# Substitutions in a nanobody against a GAF domain-containing protein

The target was a GAF domain-containing protein, possibly a single domain of it, and the site was a surface of strands and loops flanked by helices. The binder was a 126-residue nanobody.

Target sequence: MNTLLVKQLRALIQDESNLIANLSNVSALLNAHFNQINWVGFYLWDDQDQELVLAPFQGKVACNRIPMGRGVCGSALQQQQTLIVPDVHAFAGHIACDSASRSEIVVPIIIDGHPFGVLDIDAPVTDRFTPEDQALLEACIDELKNVI

Starting nanobody: QVQLQESGGGLVQAGGSLRLSCAASERSLSDYYMGWFRQGPGKEREFAAAIYRSDGSAYYADSVKGRFTISRDNDKNTVYLQMNSLKPDDTAVYYCAALDYRRYGRLSKPSSLDYWGQGTQVTVSS

Structure prediction before any mutation:
Amino acid sequence: MNTLLVKQLRALIQDESNLIANLSNVSALLNAHFNQINWVGFYLWDDQDQELVLAPFQGKVACNRIPMGRGVCGSALQQQQTLIVPDVHAFAGHIACDSASRSEIVVPIIIDGHPFGVLDIDAPVTDRFTPEDQALLEACIDELKNVI
Amino acid sequence: QVQLQESGGGLVQAGGSLRLSCAASERSLSDYYMGWFRQGPGKEREFAAAIYRSDGSAYYADSVKGRFTISRDNDKNTVYLQMNSLKPDDTAVYYCAALDYRRYGRLSKPSSLDYWGQGTQVTVSS
């Protein structure tokens, strides 16, 4: 596990209470850390409209809204499990917001048993994300949850 | 802005039951996440239960899980806390609280809730 990234993330967010600021800086930190990615950012759960809505990110223009259960992001939130998708073109129900994306990892953010959002990272090559990446990113999300 | 008023508190023997009500005015509860918190003598205010707007799912502190049930009736603009199997340690002032569904925060953390009632006393005798 890369504990340096988790420590850097904790130090970055621990004294800031503004969610948008923290999500913006975490997106930038993760974007700088991971090689061979083309998008990293958040979607936040809109309980009224029952969909994920685009939040701070690094990368090209993205989809604004993703329904529960749709795409990798909506599926990860619905299942309340991290999804590693080795090839997005083989993922049933994939929502293609950026045609350059070939693989994806989505970490759901669950607060008190309720959907809060997702962390989403895309890569322009297949098979980019590993179980080790999952463990690292889940640790990062645990730190983020501590300041929410 | 929404205004909250708790009622239904009182004195009850250990093992008994009470139902608290939180009536809302000025705004509809359908636009809010709702929670119940409590503050025992000499203690910090602590989370008891919350209910999410859209799916009605509830979350409980471990100390009350299985004994307390949060519910709401949007037609009556009221949230309830049914408290069963009461213990002396449940003695506290109980507050209901609300967070606008468009705000983001942890419902189990008091600082996340924007609107608070005045509280109702529950006393459980042994």

Numbering runs sequentially along each chain, without an antibody scheme. All structures and binding changes here were predicted by computation, and none was measured.

In the starting model, the nanobody's Y33, R53, S54 and Y101 gathered around the target loop carrying D47 and Q48, while its Y52 rested on target H114. Binder Y104 lay against a hydrophobic patch of target L19, L44, W45 and F116. Binder Y59, R106 and S108 converged on target D112, and binder K109 reached the target's C-terminal I148. Each candidate was made from the best design so far, called the baseline, and compared with it.

1. The variant with Y52F and Y104F was predicted to be a much weaker binder than the baseline. It could not be placed reliably on the target. Both substitutions kept the ring and removed the hydroxyl, one beside target H114 and the other at the hydrophobic patch. At least one hydroxyl probably mattered, but the pair could not show which.

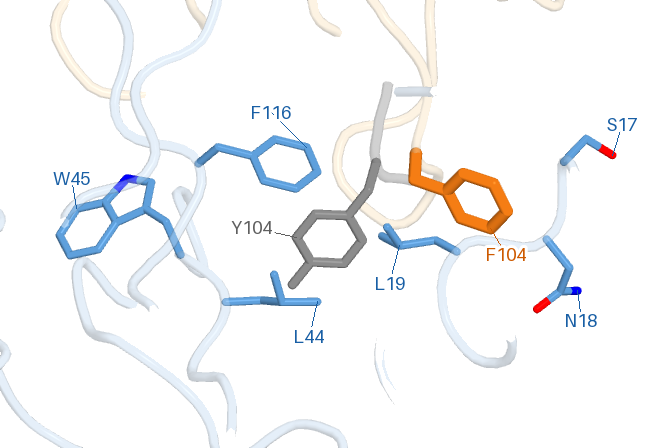
Y104F overlaid on the earlier pose near target L19, L44, W45 and F116, with the old side chain gray, the new one orange and target residues blue. Throughout, dashed lines are the polar contacts of just the one model drawn; the text counts only contacts that most of the models share.

2. Relative to the baseline, the candidate with Y33H and R53V was predicted to bind far better. In CDR1, H33 kept the tyrosine's packing against target D47. In CDR2, V53 touched target D47 and Q48, where arginine had met only Q48. Hydrogen bonds appeared from binder D31 and the S30 backbone to target Q48, and from binder S54 to the target D47 backbone. Smaller side chains may have let these loops settle closer, though neither substitution can be credited alone. Both were carried forward.

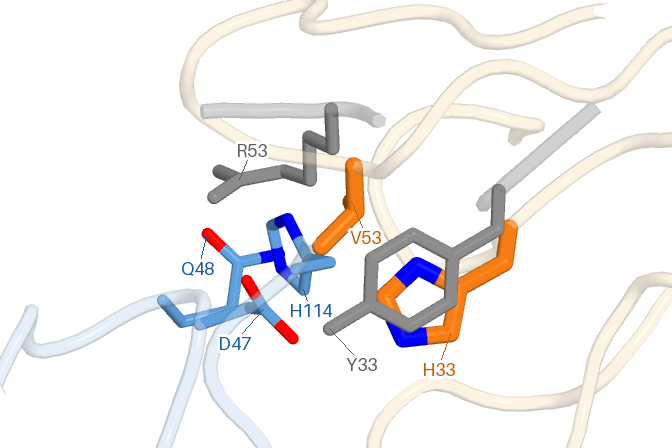
R53V and Y33H with target D47, Q48 and H114.

3. The prediction for L29I was essentially no change in binding. Neither isomer made lasting contact with the target from this CDR1 position. Target Q48 lost its hydrogen bond to binder S30 and its packing with V53, apparently at little cost. The baseline kept leucine.

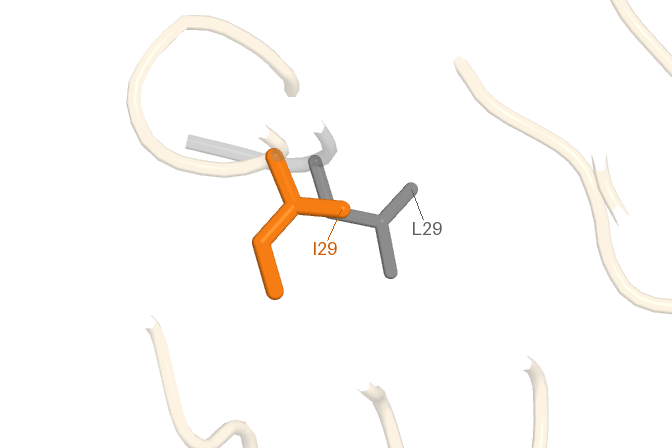
L29I, with no target residue near enough to draw.

4. Once A58T and L113Y were introduced, the nanobody became a tighter binder in the model. Neither position, in CDR2 and CDR3 respectively, engaged the target steadily before or after, so contacts did not explain the gain. An effect on loop conformation was possible. Both joined the baseline.

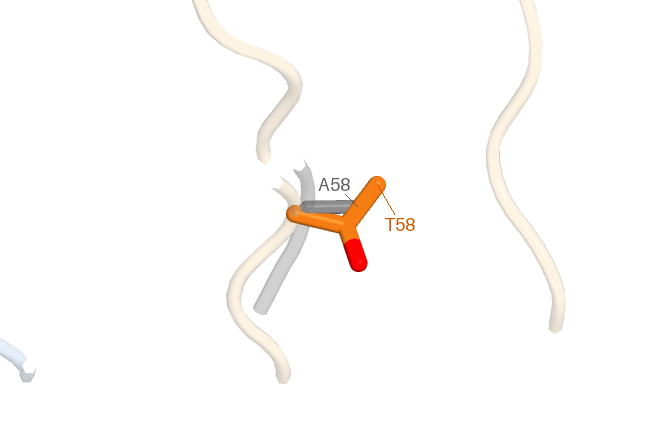
A58T, with no target residue within drawing range.

5. With Y52S and G105F, predicted engagement of the target waned sharply, and no dependable binding arrangement emerged. Serine removed the ring that had rested on target H114, while phenylalanine added bulk where a CDR3 glycine had only grazed target F116. Either could have been responsible, and neither was kept.

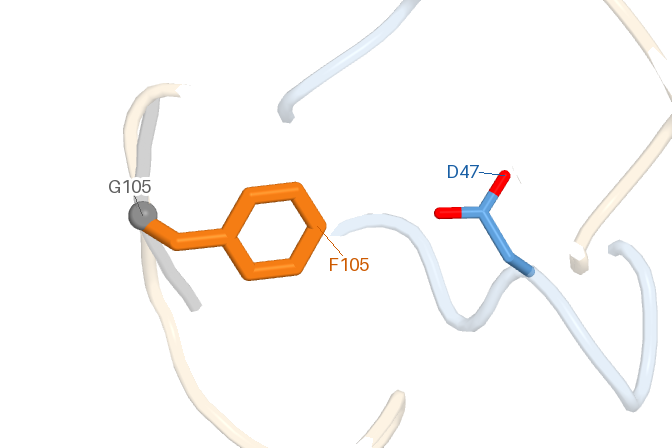
G105F overlaid on the earlier pose, with target D47.

6. V53L came out as likely much looser than the baseline. Leucine still lay against target D47 and Q48. Binder H33 gained a hydrogen bond to target D47 and binder Y101 gained packing with target D46, but the bond from the S30 backbone to target Q48 disappeared. L29I had lost that bond harmlessly, so the contacts gave no clear explanation. Perhaps the longer side chain fitted the loop less comfortably. Valine stayed.

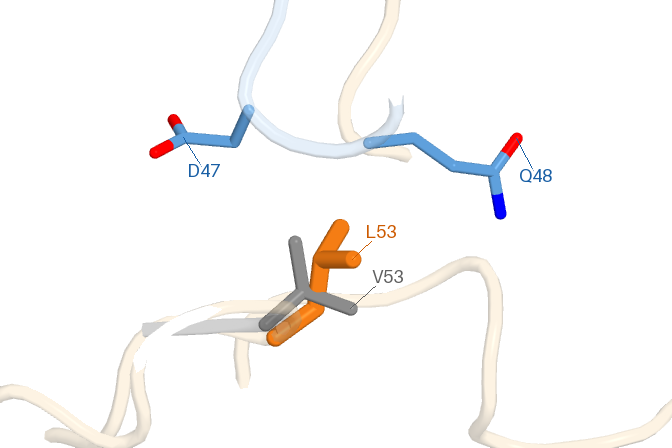
V53L with target D47 and Q48.

7. The H33W variant was computed to be a far weaker binder than the baseline. Histidine had sat against target D47, whereas the tryptophan variant had no convincing placement and was dropped. The larger indole plausibly crowded this polar loop.

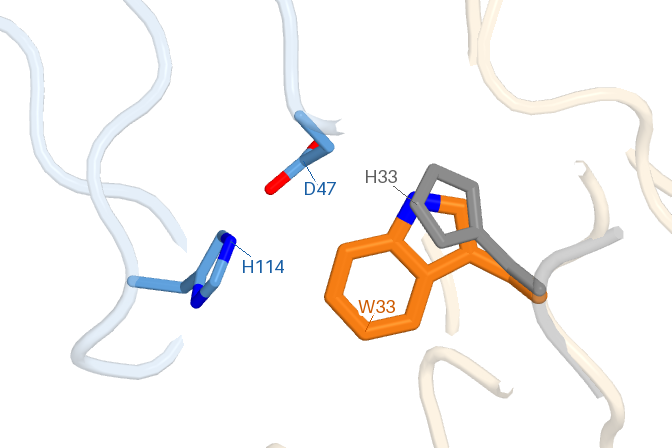
H33W overlaid on the earlier pose, with target D47 and H114.

8. Compared with the baseline, the candidate with H33Q and S108A was expected to bind much worse. Its position on the target was uncertain. Glutamine replaced the compact ring against target D47 with a flexible chain, and alanine removed the hydroxyl that had hydrogen-bonded to target D112. The effects could not be separated, and both substitutions were discarded.

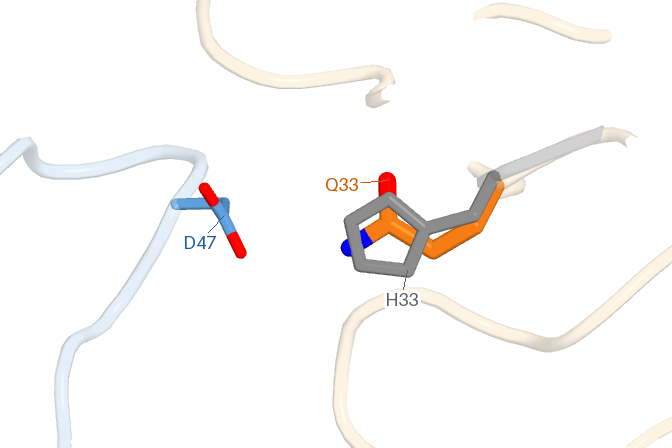
H33Q overlaid on the earlier pose, with target D47.

9. The prediction for Y101E was a large loss of binding. This CDR3 tyrosine had leaned on target Q48, and glutamate left no well-defined complex. Besides removing the ring, it brought negative charge toward target D46 and D47, which probably repelled it. Tyrosine was retained.

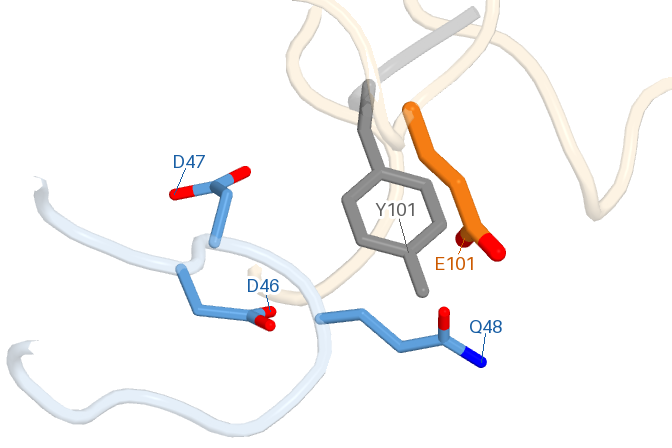
Y101E with target D46, D47 and Q48.

10. Once Y52N and K109R were made, the modelled nanobody became a much weaker binder. Y52 had covered target H114, and K109 had both touched target I148 and hydrogen-bonded to its backbone. The new interface was too uncertain to read. Asparagine lacked the aromatic face, while arginine kept the charge in a different shape, and either might have hurt. The baseline stood.

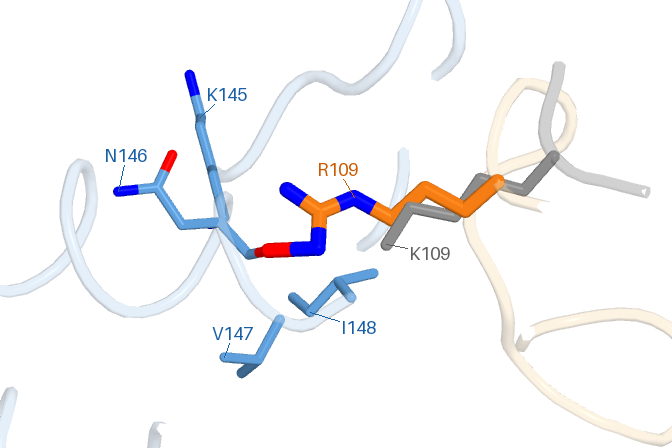
K109R with target K145, N146, V147 and I148.

11. With Y52F and D55F, computed engagement fell steeply, leaving no trustworthy orientation. Position 52 lost its hydroxyl beside target H114, and a large hydrophobic ring replaced a CDR2 aspartate that had only brushed target Q50 and H114. The pair was rejected. Replacing Y52 had again accompanied a loss, though never as a lone substitution.

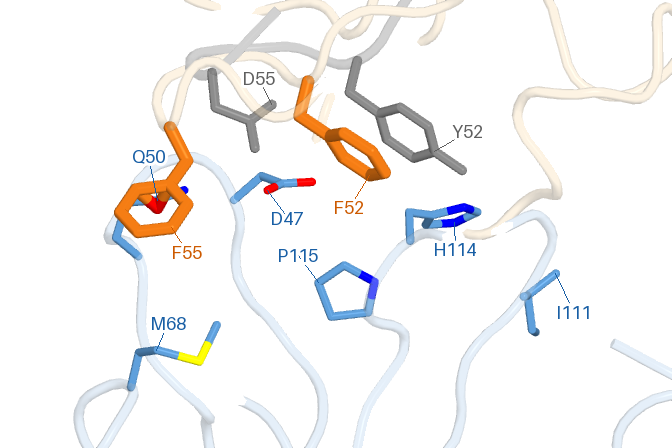
Y52F and D55F with target D47, Q50, I111 and H114.

12. Y104W emerged as likely far looser than the baseline. Tyrosine had nestled against target L19, L44, W45 and F116 while hydrogen-bonding to the W45 backbone. The tryptophan variant could not be seated with confidence and was dropped. The patch seemed to suit a single ring tipped with a hydroxyl, a reading also consistent with the first candidate.

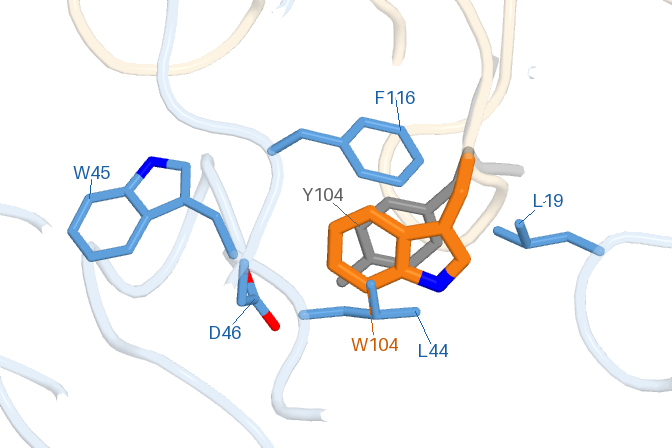
Y104W with target L19, L44, W45, D46 and F116.

13. The G105K variant was predicted to be a stronger binder than the baseline. Glycine had grazed target F116, lysine just reached target S17, and binder K109 lost its packing against target I148. These changes did not account for the gain. A flexible positive side chain may have suited a target that is acidic overall. K105 was carried forward.

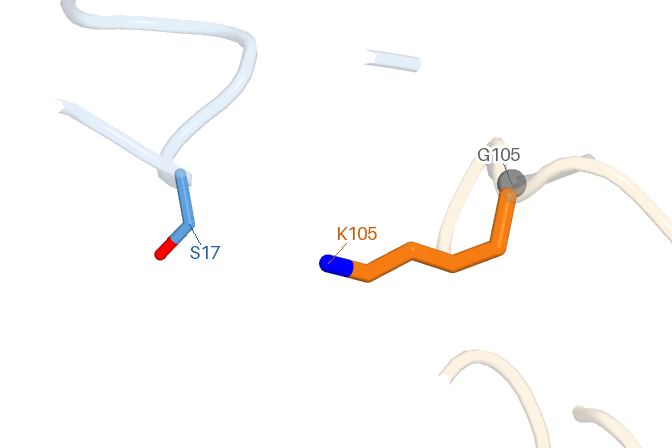
G105K with target S17.

14. Relative to the new baseline, the candidate with D55R and R106G was predicted to bind far worse. It had no reliable bound arrangement and was discarded. D55 had lain near the like charge of target D47, so arginine might have eased a repulsion. However, R106 had formed a salt bridge with target D112, lain along I111 and I148, and hydrogen-bonded to the backbones of K145 and I148. Losing that side chain seemed the likelier cause, although the pair did not isolate it.

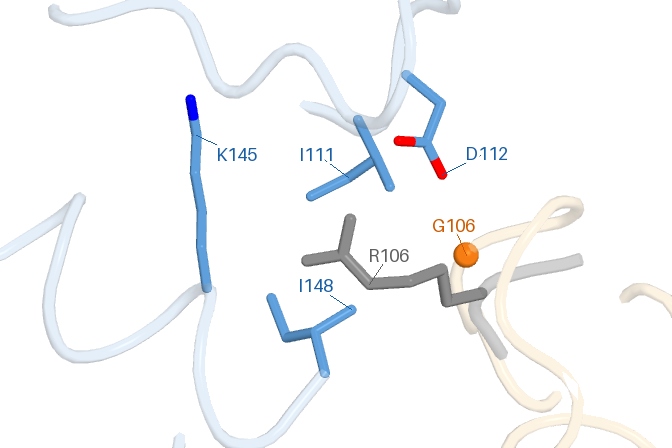
R106G with target I111, D112, K145 and I148.

15. The computed result for Y59R with Y101H was a large loss of binding. Y59 had packed against target D112 and hydrogen-bonded to it, and arginine kept the packing and formed a salt bridge. H101 only skimmed target D46, D47 and Q48, where tyrosine had rested on Q48, and binder V53 also lost touch with Q48. Poorer packing there may have outweighed the salt bridge, or arginine itself may have fitted badly. Neither was kept.

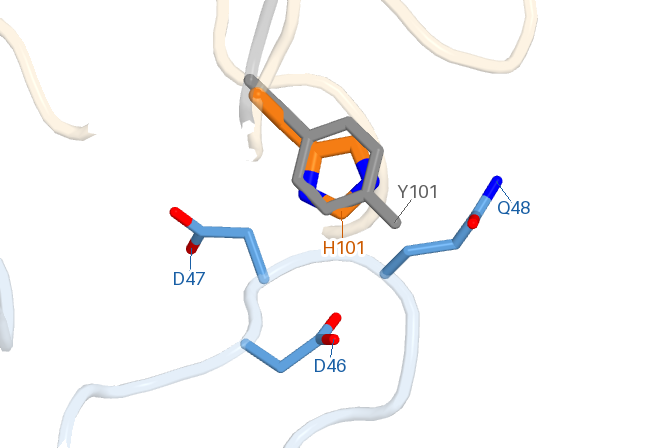
Y101H with target D46, D47 and Q48.

16. Once L99V was introduced, the nanobody became a much weaker binder in the prediction, with no clear placement on the target. L99 had made no steady contact, so the interface offered no direct explanation. Leucine may have supported the CDR3 conformation in a way that the shorter, beta-branched valine could not. It remained in the baseline.

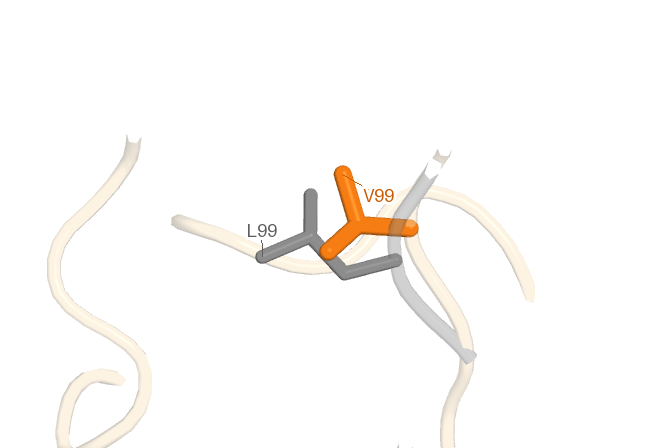
L99V, with no target residue close enough to show.

17. When L29I was tried on the current baseline, predicted engagement persisted about unchanged. Again neither residue held any steady contact with the target, suggesting that the position tolerated this conservative exchange. It was not adopted.

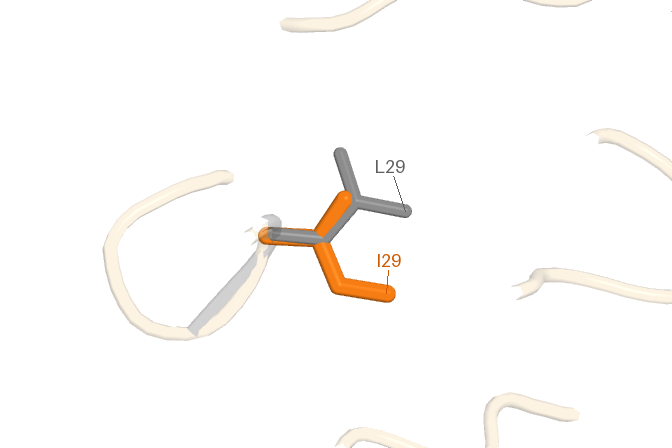
L29I, with no target residue in drawing range.

The best design carried Y33H, R53V, A58T, G105K and L113Y. It was predicted to bind far better than the starting nanobody, and its interface was modelled with confidence.

Final nanobody: QVQLQESGGGLVQAGGSLRLSCAASERSLSDYHMGWFRQGPGKEREFAAAIYVSDGSTYYADSVKGRFTISRDNDKNTVYLQMNSLKPDDTAVYYCAALDYRRYKRLSKPSSYDYWGQGTQVTVSS

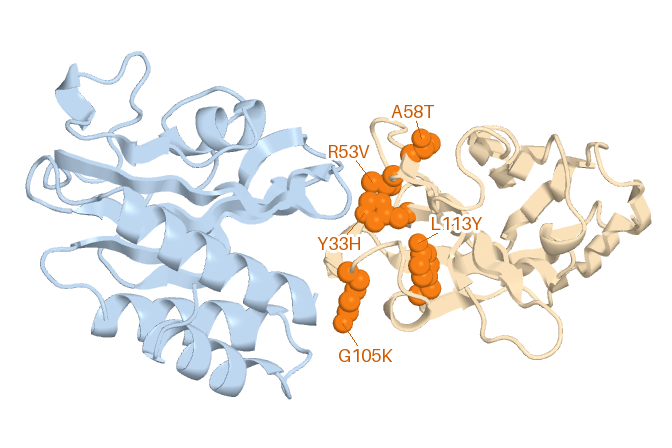
The final complex, with the target pale blue, the binder pale orange and side chains that differ from the start as orange spheres.

At the target's D47 and Q48 loop, the predictions favored compact binder residues, histidine at 33 together with valine at 53, supported by Y101 and by hydrogen bonds from S30, D31 and S54. At the hydrophobic patch they favored tyrosine at 104, which offered both a ring and a hydrogen bond to the target backbone. Around target D112, H114 and the C-terminus, the favored design kept tyrosines at 52 and 59, arginine at 106, serine at 108 and lysine at 109, although these were only tested in paired substitutions. Away from the main contacts, the predictions preferred leucine at 99, lysine at 105, and T58 with Y113. They argued against extra bulk at 33, 53 or 104, an acid at 101, and combinations that stripped away Y52 or R106.